# Reading a Minibinder Interface with an XRE Family Regulator

A tryptophan near the N terminus of the target, an XRE family transcriptional regulator from Enterobacteriaceae, offers its broad indole ring to a 94-residue minibinder. Every structure and binding outcome here is a computational estimate, and none has been measured.

Target sequence: MTGWELRIWRKSMLWSREKAAREFGVTQRTWHAWENAVQVDVTVWRTTQALSVRDLLPHMQGMRKADIIRRLENELGETAEDV

Starting binder sequence: SAEREAERKERMKRLVKERLLNIAARQKHQAIKSKKEAGKLSPAFLRKIYQLYREVKAEVENFNLDDLNDDNKPEVIDKLEEAIASKFAALAAQ

That tryptophan, W4, meets both helix 1 and helix 3 of the binder. Helix 1 continues across target I8, S12 and L14 toward D55 and H59, while helix 3 presents acidic side chains to target R7 and K11. Each mutant is compared with the parent, meaning the best design up to that point.

## Helix 1 along target S12, N74 and H59

Introducing R26M into the binder is predicted to lower binding sharply. The parent's R26 hydrogen bonds to the backbone of target S12, lies against S12, M13 and L14, and forms a salt bridge with D55, although the like-charged R71 is close by. The mutant cannot be placed reliably on the target. Methionine is long but has no side-chain hydrogen-bond donor, which may be the important loss.

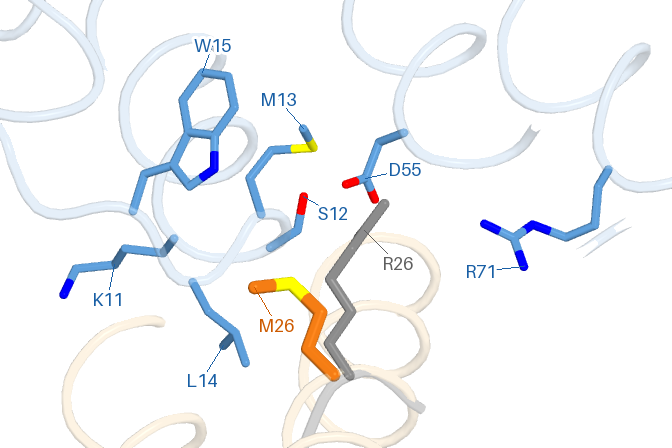
R26M laid onto the parent's pose near target S12, M13, L14 and D55, with the old side chain gray, the new one orange and target residues blue. In every panel, a dashed line is a polar contact in that particular model; the text follows the consensus of the predictions, so the two can differ.

The predicted effect of E18K on binding is favorable. Binder E18 only grazes target N74, whereas lysine rests against it and donates a hydrogen bond to its backbone. A positive charge may also suit a stretch of target that carries E75 and E78. The gain comes even though binder M12 loses touch with target E5 and binder R19 gives up its salt bridge to target E75. This mutant becomes the parent.

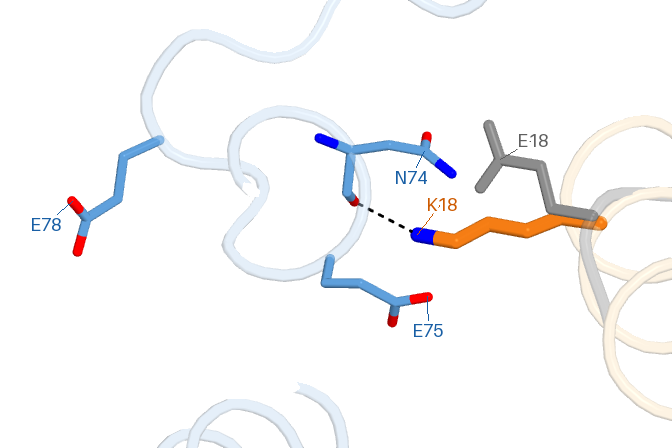
E18K beside target N74, E75 and E78.

Relative to the parent, H29L seems to disfavor complex formation in the model. Binder H29 leans on target H59, and leucine does too, so the shape or polarity of the contact may matter. Elsewhere, binder R26 sits close to the positive charge of target R71, and binder M12 parts from target W4. Either shift could contribute.

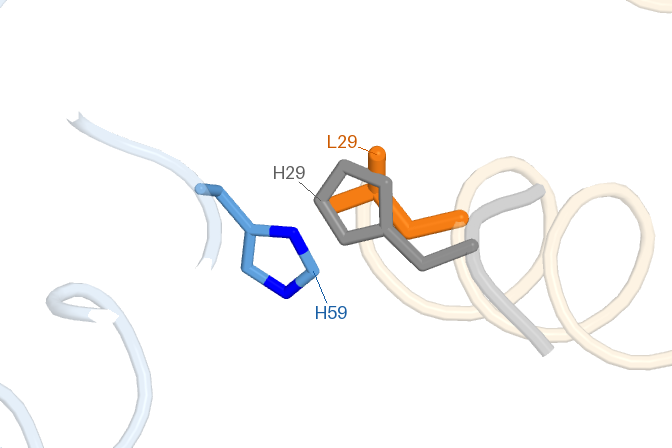
H29L opposite target H59.

The complex formed with the binder bearing H29K is predicted to be far looser than the parent's. In place of the ring that meets target H59 there is a flexible chain ending in an amine, and no dependable binding arrangement emerges. Lysine may be a poor substitute for histidine's flat surface.

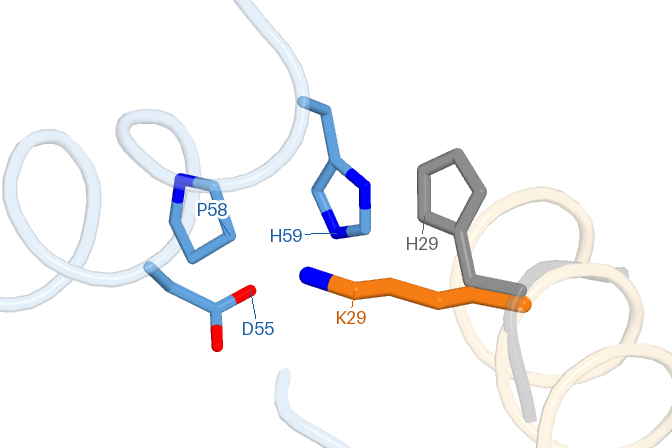
H29K superimposed on the parent's pose, with target D55, P58 and H59.

H29N is worth a look, because it severely impairs predicted binding. The model no longer settles on a position for the binder. Asparagine can mimic some of histidine's hydrogen bonding, but it is smaller and may not reach target H59 as well. Polarity alone appears insufficient, and H29 stays.

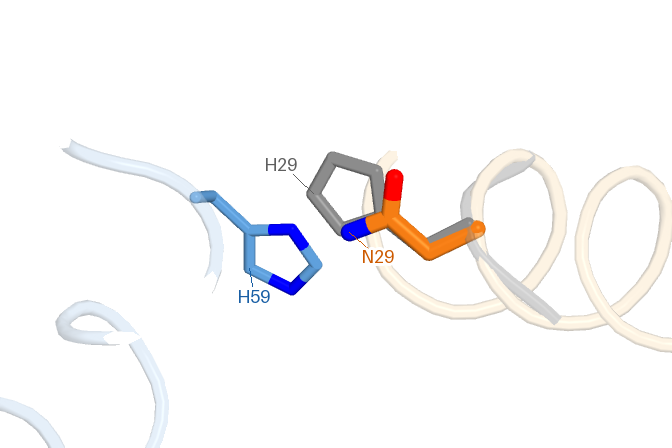
H29N laid onto the parent's pose next to target H59.

## The target surface from W4 to L14

The binder with K73H should, by prediction, bind much less avidly than the parent. K73, on binder helix 3, lies against target W4, while the histidine mutant has no trustworthy placement. Lysine's methylene groups can stretch along an indole face, and a shorter, stiffer side chain may be unable to reproduce that fit.

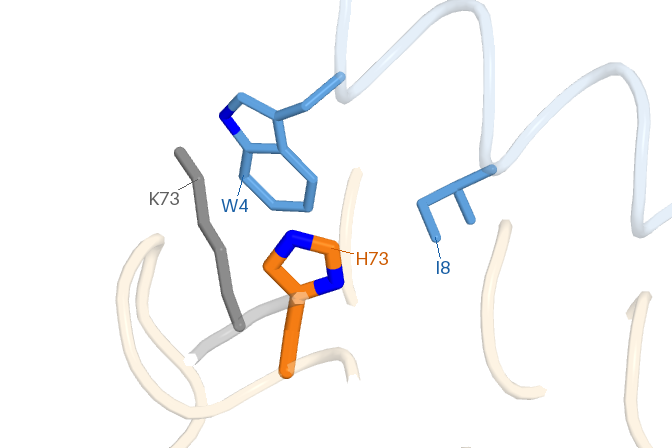
K73H with target W4 and I8.

Introducing R26V is expected to lower binding greatly. Valine is short and branched, with no side-chain group to replace arginine's hydrogen bond to the target S12 backbone or its salt bridge to D55. No convincing complex results. The shared outcome with methionine suggests that a purely nonpolar side chain does not suit this position.

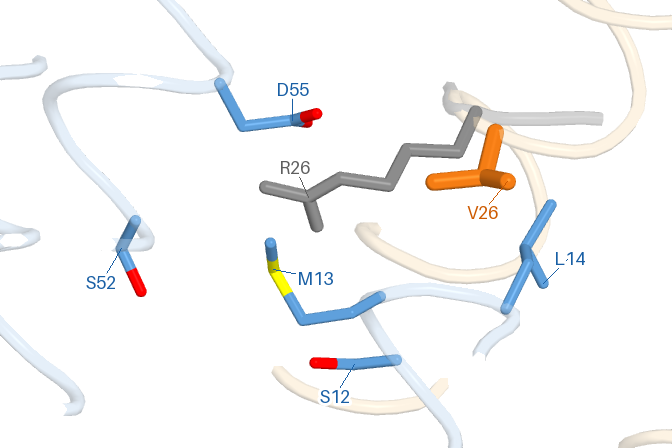
R26V overlaid on the parent's pose among target S12, M13, L14 and D55.

The computed effect of R14N on binding is neutral. Neither arginine nor asparagine holds a lasting contact with the target from this helix 1 position, which probably explains why removing the charge matters so little. The parent keeps R14.

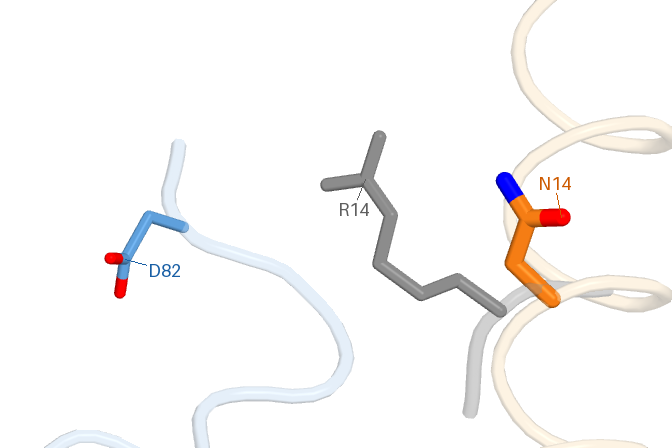
R14N shown with target D82.

Relative to the parent, I23V is predicted to disfavor complex formation strongly. Binder I23 nestles among target K11, S12 and L14, and with valine the binder's position becomes uncertain. The substitution removes just one methylene group, but even a conservative change can leave a gap where the fit is close, and that may be what happens here.

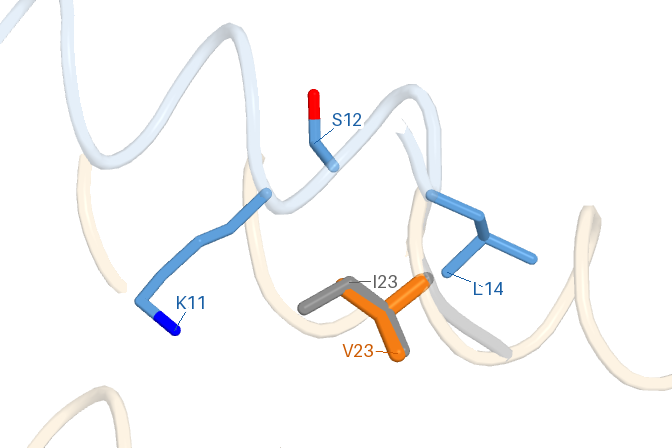
I23V placed on the parent's pose against target K11, S12 and L14.

With L15R, the modelled complex is likely much looser than the parent's. Binder L15 touches target E5 and I8, whereas the mutant yields no reliable arrangement. Arginine might look like a natural partner for E5, but a large charged group probably fits badly against the hydrocarbon side chain of I8.

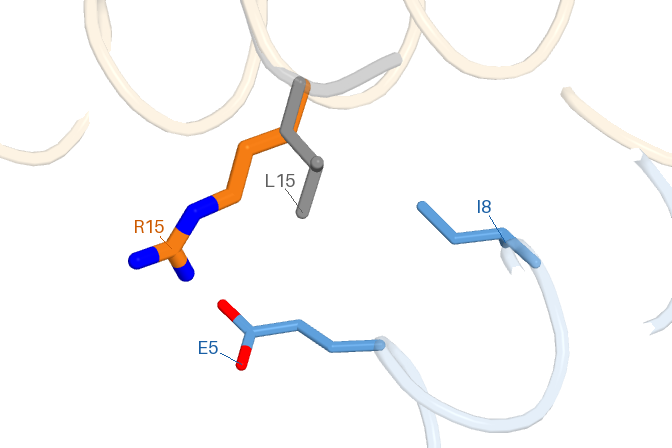
L15R laid onto the parent's pose beside target E5 and I8.

D78Y deserves a look, because it badly impairs computed binding. In the parent, D78 reaches from helix 3 to form salt bridges with target R7 and K11. Tyrosine removes the negative charge and adds a bulky ring. Since the mutant cannot be positioned with confidence, lost attraction and crowding both remain possible causes.

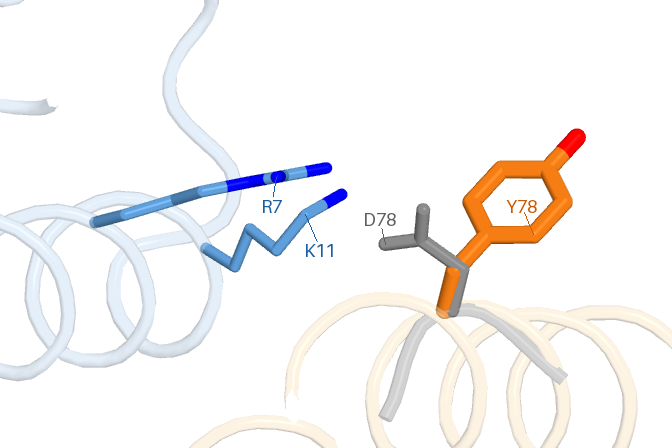
D78Y superimposed on the parent's pose, with target R7 and K11.

The binder with I77M is expected to bind far more avidly than the parent. Binder I77 contacts target W4 and I8, while methionine retains only I8, and the neighboring binder D78 loses its salt bridge to target R7. These contacts do not explain the gain, although a side chain without isoleucine's branch near the backbone may sit more comfortably here. I77M joins E18K in the parent.

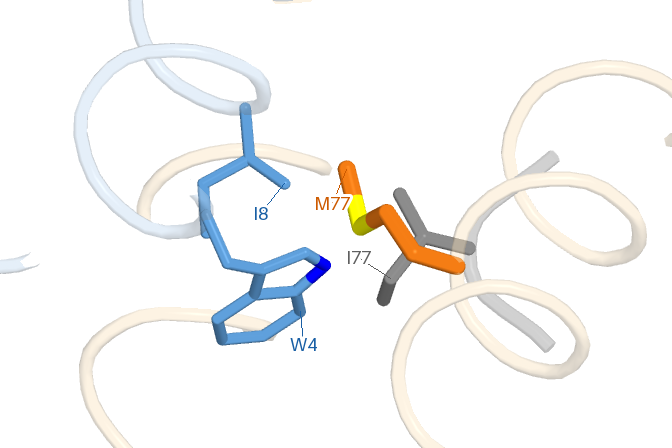
I77M next to target W4 and I8.

## The flanks of helix 1

Introducing A25E is predicted to reduce binding steeply. Binder A25 has no persistent partner on the target, yet glutamate leaves the model without a credible complex. The contacts offer no explanation. The position may have little tolerance for added bulk or charge, a reminder that a residue without contacts is not automatically free to vary.

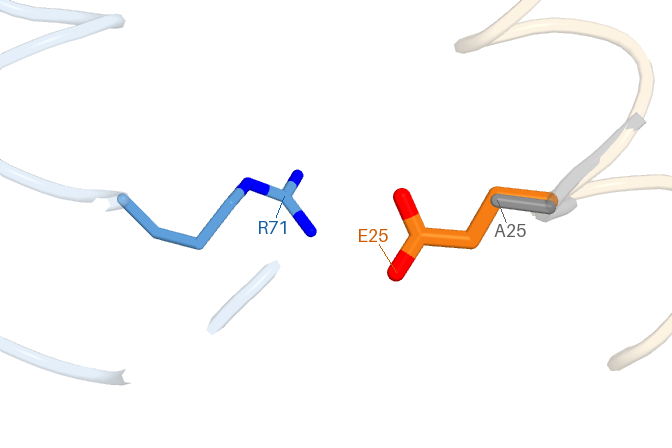
A25E overlaid on the parent's pose, with target R71.

The effect of R14K on predicted binding is neutral. Lysine preserves the positive charge and, like arginine, makes no sustained contact with the target. Together with the asparagine mutant, this suggests that binder position 14 contributes little to recognition. The substitution is not carried forward.

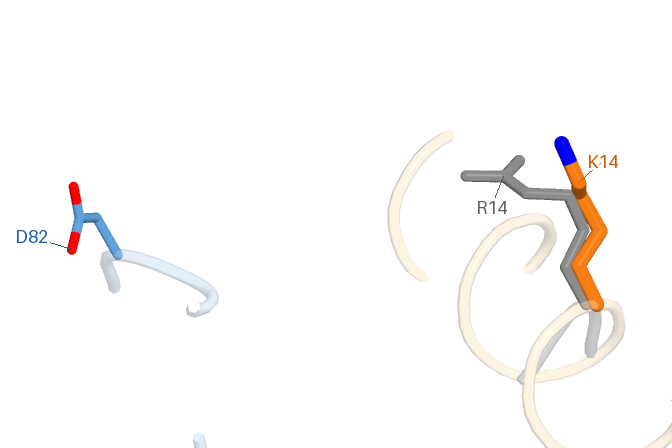
R14K shown with target D82.

## Helix 3 opposite target W4

Relative to the parent, M77F seems to favor formation of the modelled complex. Where methionine touches only target I8, phenylalanine spans W4, I8 and K11, and binder P74 also comes against W4. The broad ring plausibly covers a nonpolar patch made of the indole, the isoleucine and the hydrocarbon stem of the lysine. The parent now carries K18 and F77.

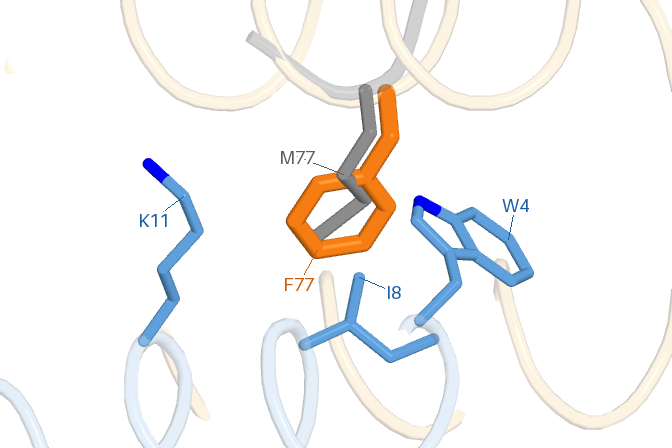
M77F among target W4, I8 and K11.

The complex bearing the binder substitution P74E is predicted to be about as tight as the parent's. Proline rests on target W4, while glutamate instead lies against target R7 and forms a salt bridge with it. Binder F77 loses its contact with W4 as binder M12 gains one. The exchanges appear to cancel, so the parent retains P74.

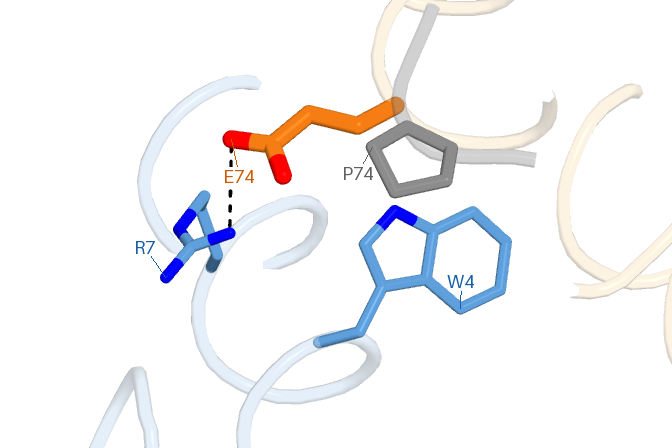
P74E with target W4 and R7.

## The polar side chains of helix 1

R26N is worth examining, because it leaves predicted binding essentially unchanged. Asparagine gives up arginine's salt bridge to target D55 and its close fit against S12 and M13, but it still touches L14 and hydrogen bonds to the S12 backbone. Methionine and valine side chains cannot make that bond, so it may matter more than the charge. Those mutants came from earlier parents, however, which limits the comparison. R26 stays.

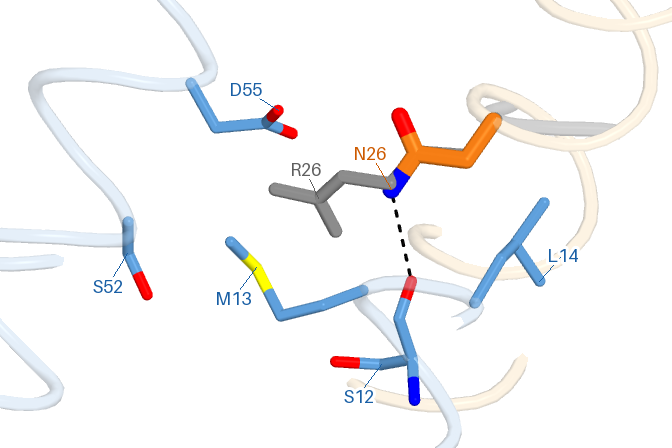
R26N near target S12, M13, L14 and D55.

The binder with H29R should bind about as avidly as the parent, according to the model. In this parent, H29 both touches target H59 and hydrogen bonds to it. Arginine does the same, although binder R11 no longer rests against target D82. Histidine and arginine each offer a flat, polar group with more reach than asparagine, which may set them apart from the residues tried here on an earlier parent. H29 is retained.

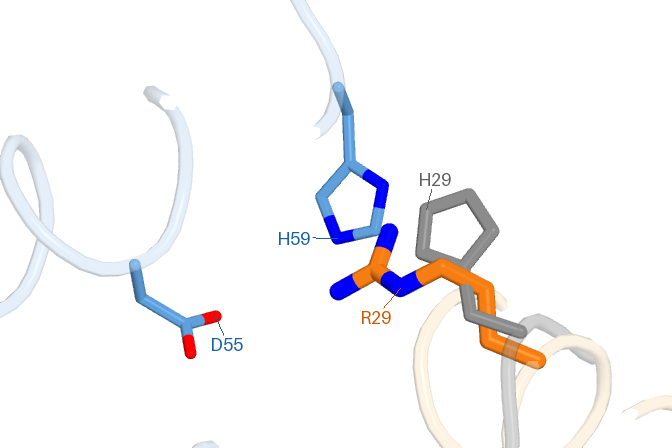
H29R beside target D55 and H59.

Introducing R19D is expected to lower binding. Binder R19 stretches across target I8, W9 and S12, and the shorter aspartate misses W9. It also brings negative charge toward target E75. Nearby, binder K18 trades a salt bridge with target E78 for contact with E75, binder R14 pairs with E78, and binder M12 meets target W4. These adjustments apparently fail to compensate, and the parent is unchanged.

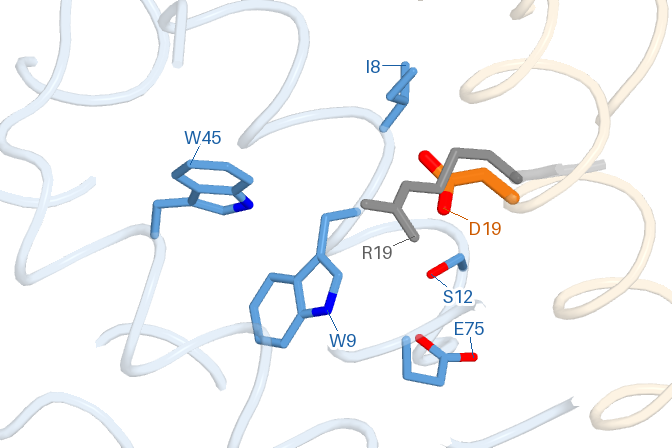
R19D with target I8, W9, S12, W45 and E75.

## The whole interface

The best design of the series carries E18K and I77F, the latter by way of methionine. It is predicted to bind far better than the starting design, and its interface is modelled with confidence.

Final binder sequence: SAEREAERKERMKRLVKKRLLNIAARQKHQAIKSKKEAGKLSPAFLRKIYQLYREVKAEVENFNLDDLNDDNKPEVFDKLEEAIASKFAALAAQ

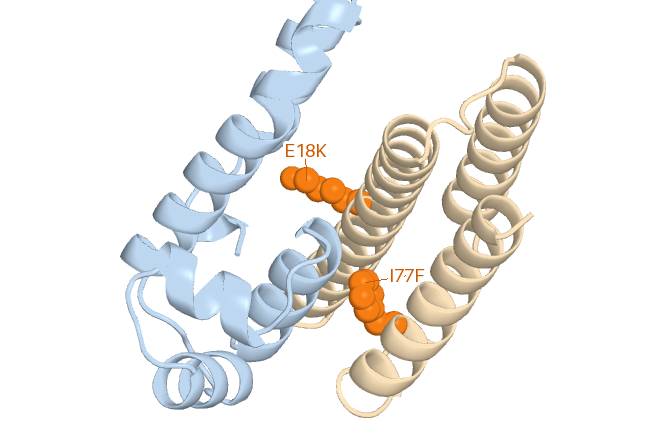
The final complex, with the target pale blue, the binder pale orange and the side chains that differ from the start as orange spheres.

The predictions favor a binder that closely covers the target surface from W4 to L14. On binder helix 3, phenylalanine is the best residue tried at position 77, where it reaches target W4, I8 and K11. It is flanked by binder K73, whose long chain lies on W4, and by the acidic D78 and E81, which pair with target K11. On helix 1, the models prefer hydrophobic L15 and I23, along with a long arginine at position 19 that reaches target W9.

They also favor hydrogen-bond donors aimed at the target's backbone: lysine at binder position 18, which engages N74 and pairs with E78 in the final complex, and arginine or asparagine at position 26, which engages S12. Opposite target H59, position 29 does best with histidine or arginine. Binder position 14 accepts asparagine or lysine, and position 74 accepts glutamate, without predicted gain.

The changes to avoid, on these predictions, are nonpolar replacements at binder position 26 and leucine, lysine or asparagine at 29. The same goes for shortening I23, putting arginine at 15 or histidine at 73, placing an acid at 19 or 25, and exchanging the carboxylate at 78 for a bulky aromatic ring.